Mutations in a nanobody against a nuclear transport factor 2 family protein

The surface that the binder covers is formed mostly by β-strands, with a few loop residues, and it mixes aromatic and aliphatic side chains with some charged ones. It belongs to a nuclear transport factor 2 family protein from Actinomycetes, and the sequence used may be a single domain. The binder is a 124-residue nanobody (VHH).

Target sequence: MLEHVPDLTFELVSLRVGEDFWVVQWKVTGTSASGAGVNVDLADFVLVENGAVKEKHSYVDGVAMQAALAPAEGAS

Starting nanobody: QVQLVESGGGLVQAGGSLRLSCAASGRLSSNTLMGWFRQAPGKEREFVAAILLSNGNTYYADSVKGRFTISRDNAKNTVYLQMNSLKPEDTAVYYCAALDLLLYSLGRENGDYWGQGTQVTVSS

The predicted pose of the binder on its target:
């Protein structure tokens, strides 16, 4: 998913940290490979065990991402 | 390449205070969460407190909130953990850590660095 938008800037919006996890919210901006602007929200949920990442789940605003990756009107 | 060096551990009576320091050598990205984990004998390593280098926001485990304060010296790339009202259950090896949140978001190898640990022992 993120691999399809090569010129990305990640701005950290918020971070929540628990004893064995963190949740980070990013604002992802940049220019898609097709030249369209990217401005989407991304959240990572990371589960940590014994000091190492055990699981990582990433969540993105799919509607905003789809719109950002559709550079021309006929792409819907 | 980042090295983390902790200091300030020791033996203290319950109700006492200690201040831990962690100095980072080398470059840390602004997306780095820097802070402290601890591990008591027979237990898993657990989060204690952290500070986000980009904006200075702080985060605490519930068990230490109100008693511990994390801070940083921007000029020296150093974080401090002020531990007040210490309890025997705070006894552990305290590890400084620097975790690059962006590297984890990108699915890259761990961009984390760990210190060697400093022992904190709280006697009753």

Residues are numbered sequentially along each chain, without an antibody numbering scheme. All structures are computer models, and all effects on binding are predicted from those models rather than measured. Each mutant is made from, and compared with, the best design so far, called the incumbent. The first incumbent is the starting nanobody, which cannot be placed reliably on the target.

The first mutant carries N57R in the binder's CDR2, where the asparagine has no known partner. Predicted binding stays about the same. Arginine offers greater reach and a positive charge, but R57 forms no lasting contact with the target, which may explain the lack of effect. The mutation is not kept.

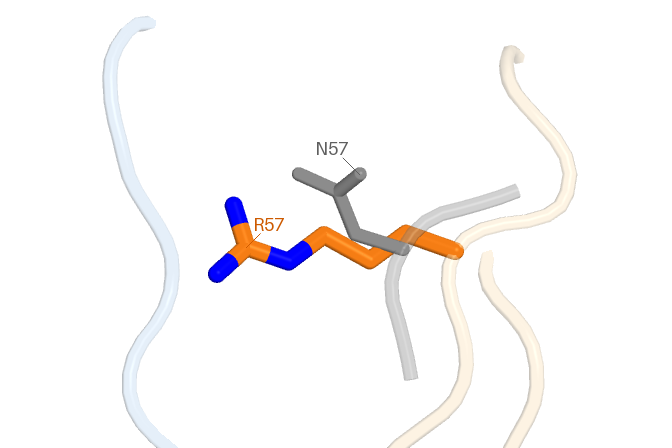
N57R, with the old side chain gray and the new one orange; target residues, blue in these close-ups, are too distant to be drawn here. Throughout, dashed lines are the polar contacts of just the one model drawn; some don't hold up in repeat predictions, and the text doesn't count them.

G111N gives a polar side chain to a CDR3 glycine whose contacts are unknown. It is predicted to leave binding essentially unchanged. The nanobody's placement remains uncertain, so nothing can be said about what the amide meets, and G111 stays.

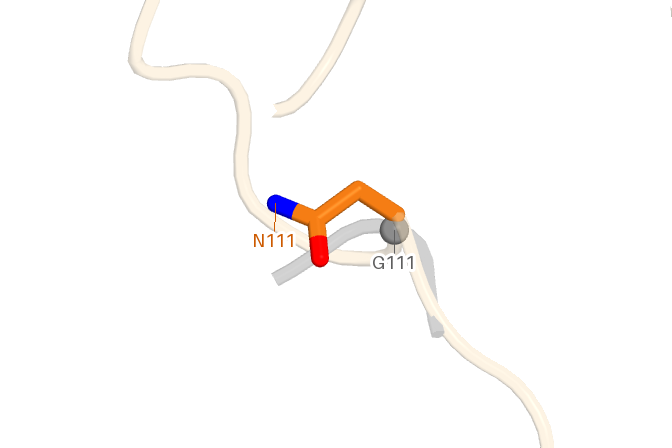
G111N, with the old binder laid onto the new pose and no target residue near enough to draw.

S54L in CDR2 and S105L in CDR3 replace two small, polar serines, neither with an established contact, by leucines. Together they are predicted to diminish binding. The added hydrophobic surface yields no dependable pose, and the loss cannot be assigned to either mutation. The pair is dropped.

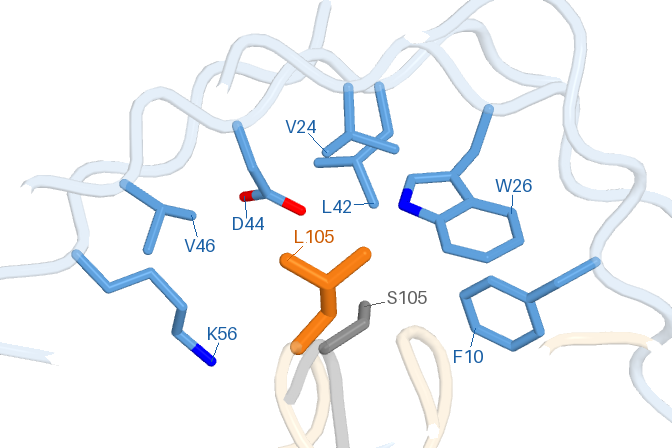
S105L beside target F10, V24, W26, L42, D44, V46 and K56.

L33F in CDR1 and L102W in CDR3 turn two leucines with undefined partners into aromatic residues. This mutant is predicted to diminish binding and is set aside. Larger rings need more room and could be harder to accommodate, but no trustworthy interface is available to test that idea.

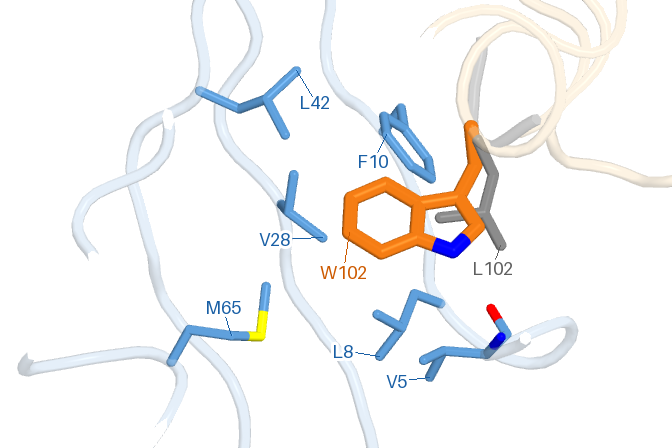
L102W near target V5, L8, F10, V28, L42 and M65, with the old binder laid onto the new pose.

S30R puts a long, basic side chain in CDR1, in place of a serine with no identified contact. The prediction for binding hardly moves. Like R57, R30 finds no consistent partner on the target, so its charge probably goes unused. The serine is retained.

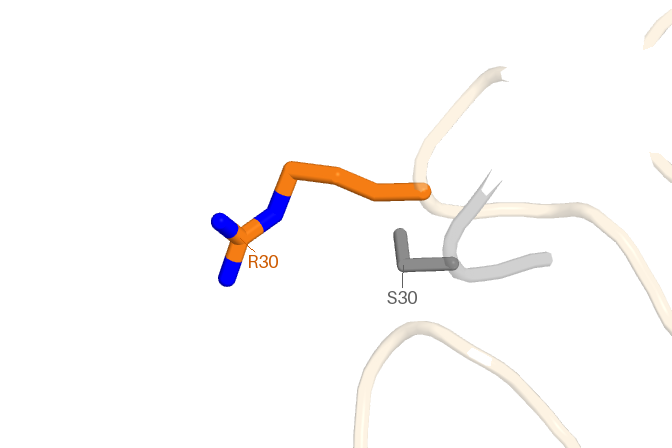
S30R, with no target residue close enough to be shown.

S105F and G111A both lie in CDR3, and what the original residues touch is unresolved. The combination is predicted to diminish binding. Phenylalanine adds a bulky ring and alanine restricts the backbone more than glycine does, but the pose is too uncertain to implicate either. Neither is carried forward.

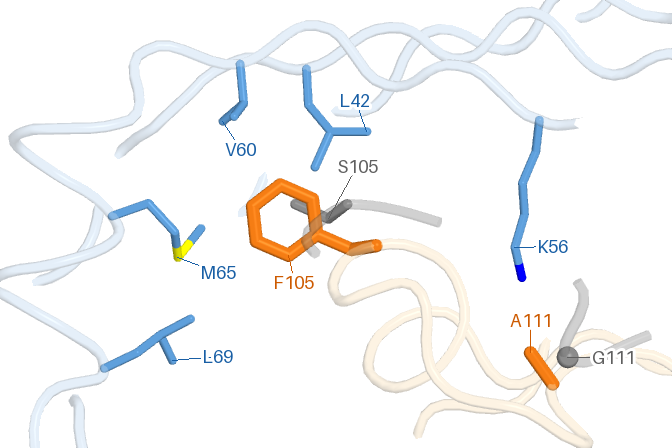
S105F and G111A with target L42, K56, V60, M65 and L69, the old binder being laid onto the new pose.

Y59E in CDR2 and L102E in CDR3 exchange a tyrosine and a leucine, both without assigned contacts, for glutamates. The models predict that this diminishes binding, and the incumbent stands. No reliable pose emerges. One possible reason is that carboxylates are costly to bury against a largely nonpolar surface.

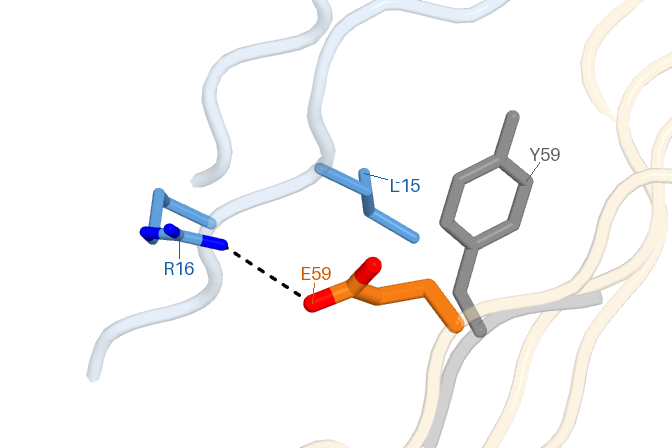
Y59E near target L15 and R16, with the old binder superposed on the new pose.

Y59D places a shorter acid at the same CDR2 position, while S105T adds a methyl group to the CDR3 serine. The partners of the old residues are again unknown. This pair is also predicted to diminish binding and is discarded. The mutant has no settled placement, though the recurrence of an acid at binder position 59 suggests that losing the tyrosine may contribute.

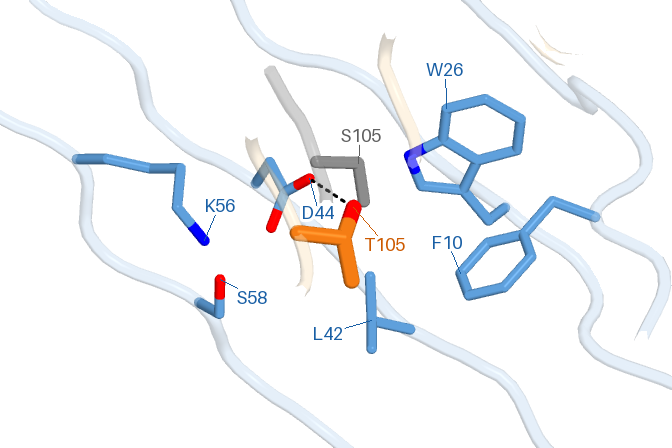
S105T among target F10, W26, L42, D44, K56 and S58.

L101A trims a CDR3 leucine, and G107N adds an amide to a glycine in the same loop. Neither original residue has a defined contact. The predicted effect is to diminish binding, so both are rejected. Lost hydrophobic bulk or altered loop flexibility could be responsible, but the unresolved pose cannot distinguish them.

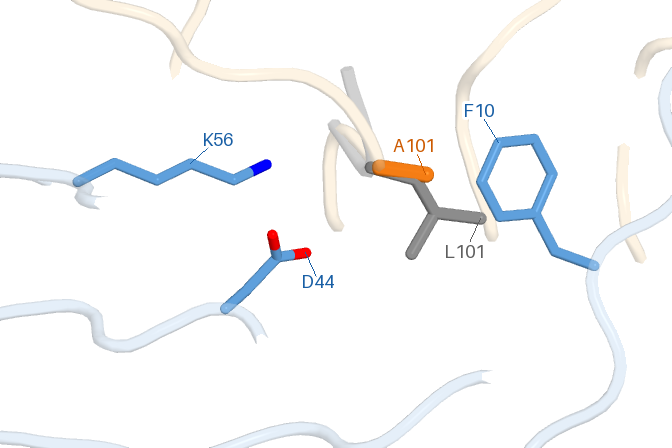
L101A with target F10, D44 and K56, after laying the old binder onto the new pose.

Y59E returns alongside L106K in CDR3, so that charges replace two uncharged residues whose partners remain undetermined. The mutant is predicted to diminish binding and is not adopted. It too lacks a credible pose. Every mutant with an acid at binder position 59 has fared worse, although each also carries another mutation.

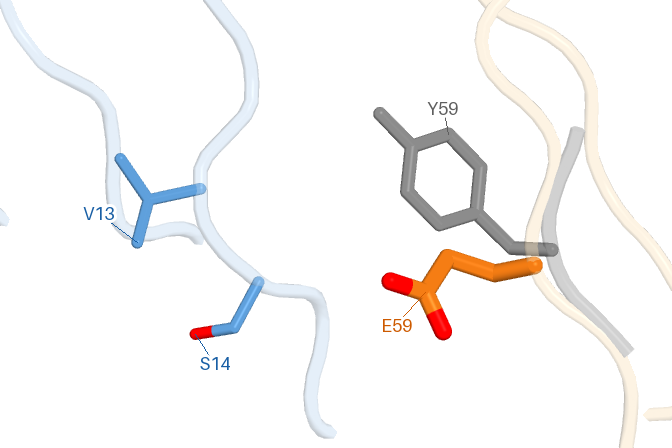
Y59E near target V13 and S14, with the old binder overlaid on the new pose.

D112N removes the charge from a CDR3 aspartate with no known contact, while nearly preserving its shape. Binding is predicted to be much as before. The placement stays ambiguous, and nothing suggests that this charge is what holds the nanobody back. D112 remains.

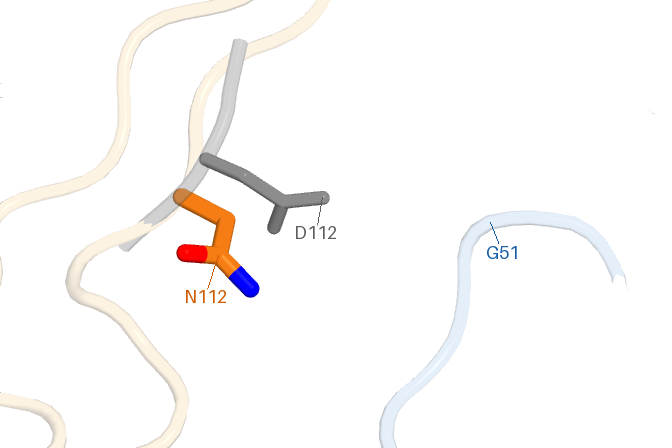
D112N and the nearby target residue G51.

L33S shrinks a CDR1 leucine to a polar residue, and S105H brings an imidazole ring into CDR3. Neither old side chain can be matched to a target residue. Jointly the mutations are predicted to diminish binding. With no dependable interface, their separate effects are unknown, and the starting nanobody is still the incumbent.

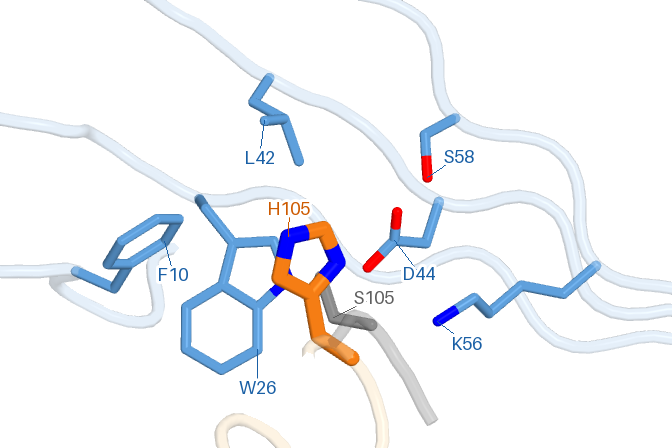
S105H surrounded by target F10, W26, L42, D44, K56 and S58.

Y104I and S105H alter neighboring CDR3 residues, a tyrosine and a serine with no established contacts. This mutant is predicted to boost binding and becomes the incumbent. A defined pose now appears. The binder's I104 rests against target W22, while H105 lies against target F10, L42 and D44, hydrogen-bonds to D44 and makes a backbone hydrogen bond with K56.

Histidine plausibly suits this spot because its ring can both lie against nonpolar groups and donate a hydrogen bond to a carboxylate. It cannot take sole credit, however, since the same mutation fared worse when paired with L33S. The difference may reflect the gain of I104, the retention of L33, or both.

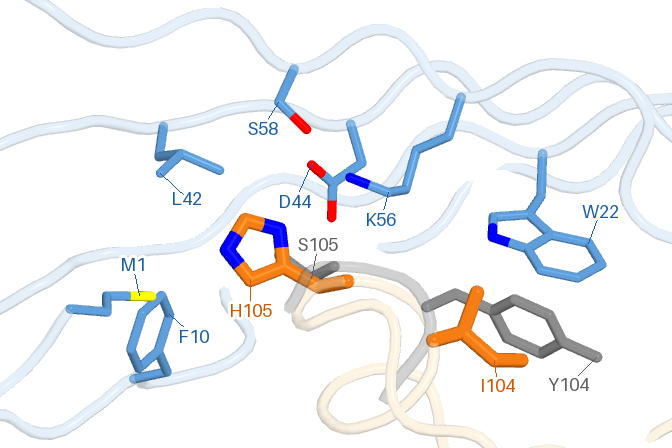
S105H and Y104I with target M1, F10, W22, L42, D44, K56 and S58.

L101H changes a CDR3 leucine that, in the new incumbent, nestles against target L15, W22 and W26. The mutation is predicted to diminish binding sharply, and it is rejected. The defined pose is lost. The likely reason is that this patch of leucine and tryptophans needs a nonpolar partner and does little to compensate for burying histidine's polar nitrogens. The earlier result with L101A, though not isolated, agrees with a need for hydrophobic bulk here.

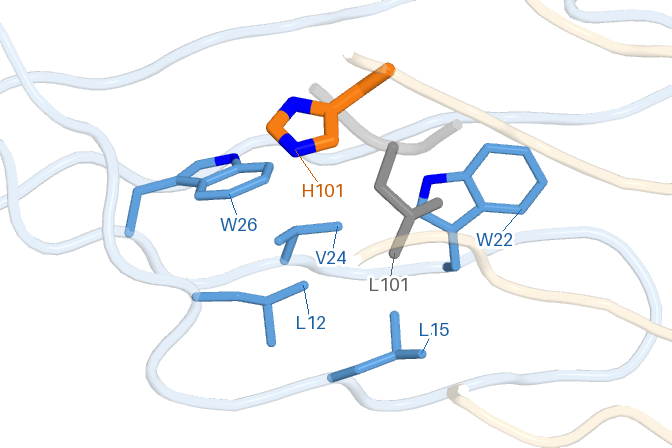
L101H with target L12, L15, W22, V24 and W26, the mutant being laid onto the earlier design's pose.

L33N and L101R replace the CDR1 leucine that touches target L15 and the CDR3 leucine that meets L15, W22 and W26. A large drop follows in the models: the pair is predicted to diminish binding severely. Once more the nanobody cannot be placed with confidence. An amide and a charged guanidinium are probably poor substitutes on this oily patch. Since changing L101 alone can undo the pose, the share due to L33N is unclear. Both leucines stay.

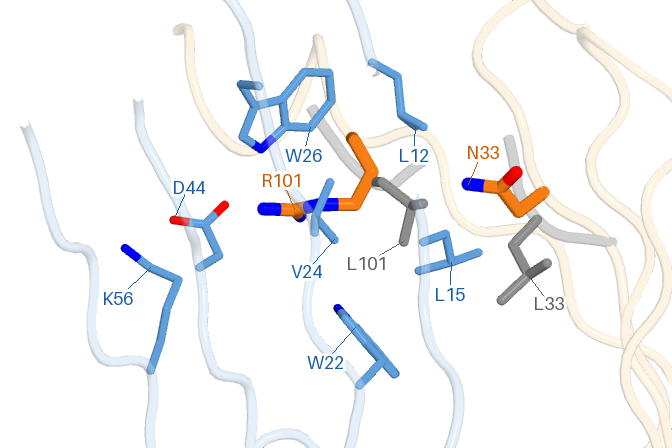
L101R and L33N with target L12, L15, W22, V24, W26, D44 and K56, the mutant being overlaid on the earlier design's pose.

L99Y enlarges a CDR3 residue that sits against target W22. It is predicted to boost binding, and this mutant takes over as incumbent, retaining Y104I and S105H. Y99 preserves the W22 contact and adds a hydrogen bond to the backbone of target G51. Tyrosine appears to fit because its ring serves the hydrophobic patch while its hydroxyl can reach an adjoining loop.

The interface also shifts elsewhere. The binder's L33 gains contact with target W22, its framework F37 meets target G51, and its Y59 hydrogen-bonds to the backbone of target L15. The binder's E44 no longer lies close to the like-charged target E49. Part of the predicted gain may therefore come from better seating of the whole nanobody.

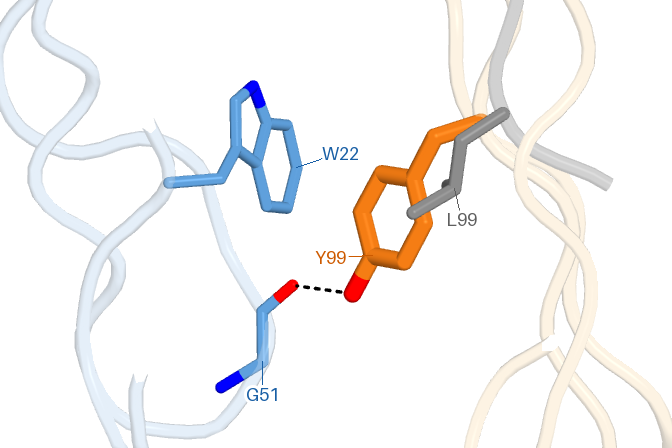
L99Y beside target W22 and G51.

N31K changes a CDR1 asparagine that leans on target W26, and S54L changes a CDR2 serine with no persistent contact. The two together are predicted to boost binding and are both kept. K31 still lies against W26, while L54 only grazes target L12. Lysine's long aliphatic stem may cover the tryptophan ring better, but these modest contact changes do not clearly explain the gain, and neither mutation is tested alone. S54L also appeared in a poorer mutant with S105L, so it is no guarantee of improvement.

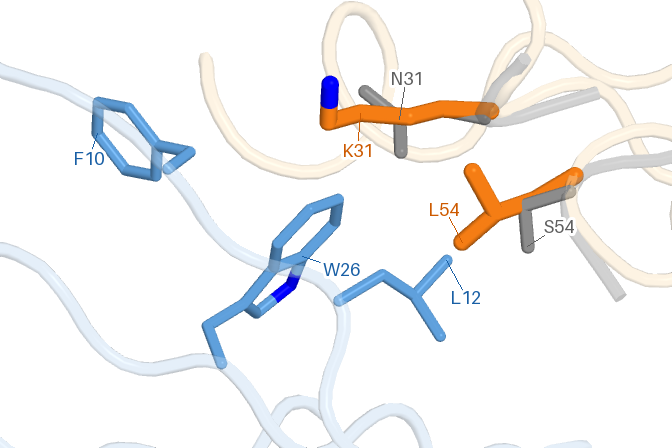
N31K and S54L with target F10, L12 and W26.

This mutant is the best design overall, carrying N31K, S54L, L99Y, Y104I and S105H. Its predicted binding is far better than that of the starting nanobody, although the modelled interface is only moderately confident.

Final nanobody: QVQLVESGGGLVQAGGSLRLSCAASGRLSSKTLMGWFRQAPGKEREFVAAILLLNGNTYYADSVKGRFTISRDNAKNTVYLQMNSLKPEDTAVYYCAAYDLLLIHLGRENGDYWGQGTQVTVSS

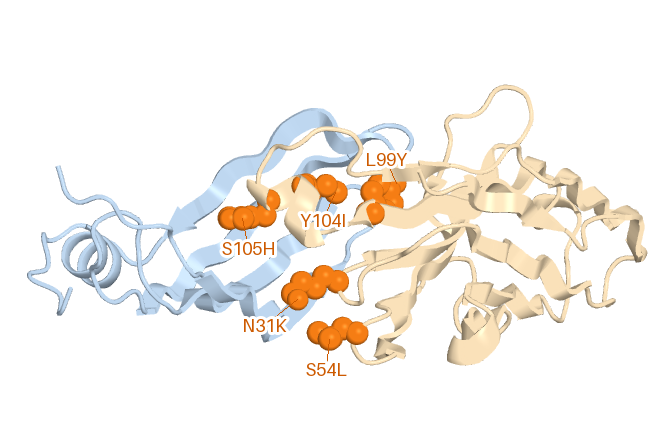
The whole final complex, with the target pale blue, the binder pale orange and the side chains that differ from the start as orange spheres.

The predictions favor a binder that covers the target's hydrophobic strands and forms hydrogen bonds at their margins. The clearest requirement is a nonpolar side chain such as leucine at binder position 101, against target L15, W22, V24 and W26. Around it, the binder's L33 covers target L15 and W22, L52 covers L12 and L15, L102 covers F10 and W26, and I104 now lies against V53. The binder's K31 adds a long side chain over target W26.

At the margins, the models favor rings that can also hydrogen-bond. Tyrosine at binder position 99 touches target W22 and V53 and bonds to the G51 backbone. Histidine at 105, introduced together with I104, meets target F10, W26 and L42 and bonds with D44 and, through a backbone hydrogen bond, K56. Tyrosine at 59 rests on target L15 and V17 and bonds to the L15 backbone. The framework completes the interface, with F37 and W114 on target G51, R45 on N50, and F47 on V17 and E19. The binder's D62 remains near the like-charged target E19, a possible liability that is untested.

Above all, the predictions argue against polar or charged residues at binder position 101. On weaker evidence from paired mutations, they also disfavor acids at 59 and 102 and small polar residues at 33. Arginines that find no partner on the target, as at 30 and 57, bring no predicted benefit.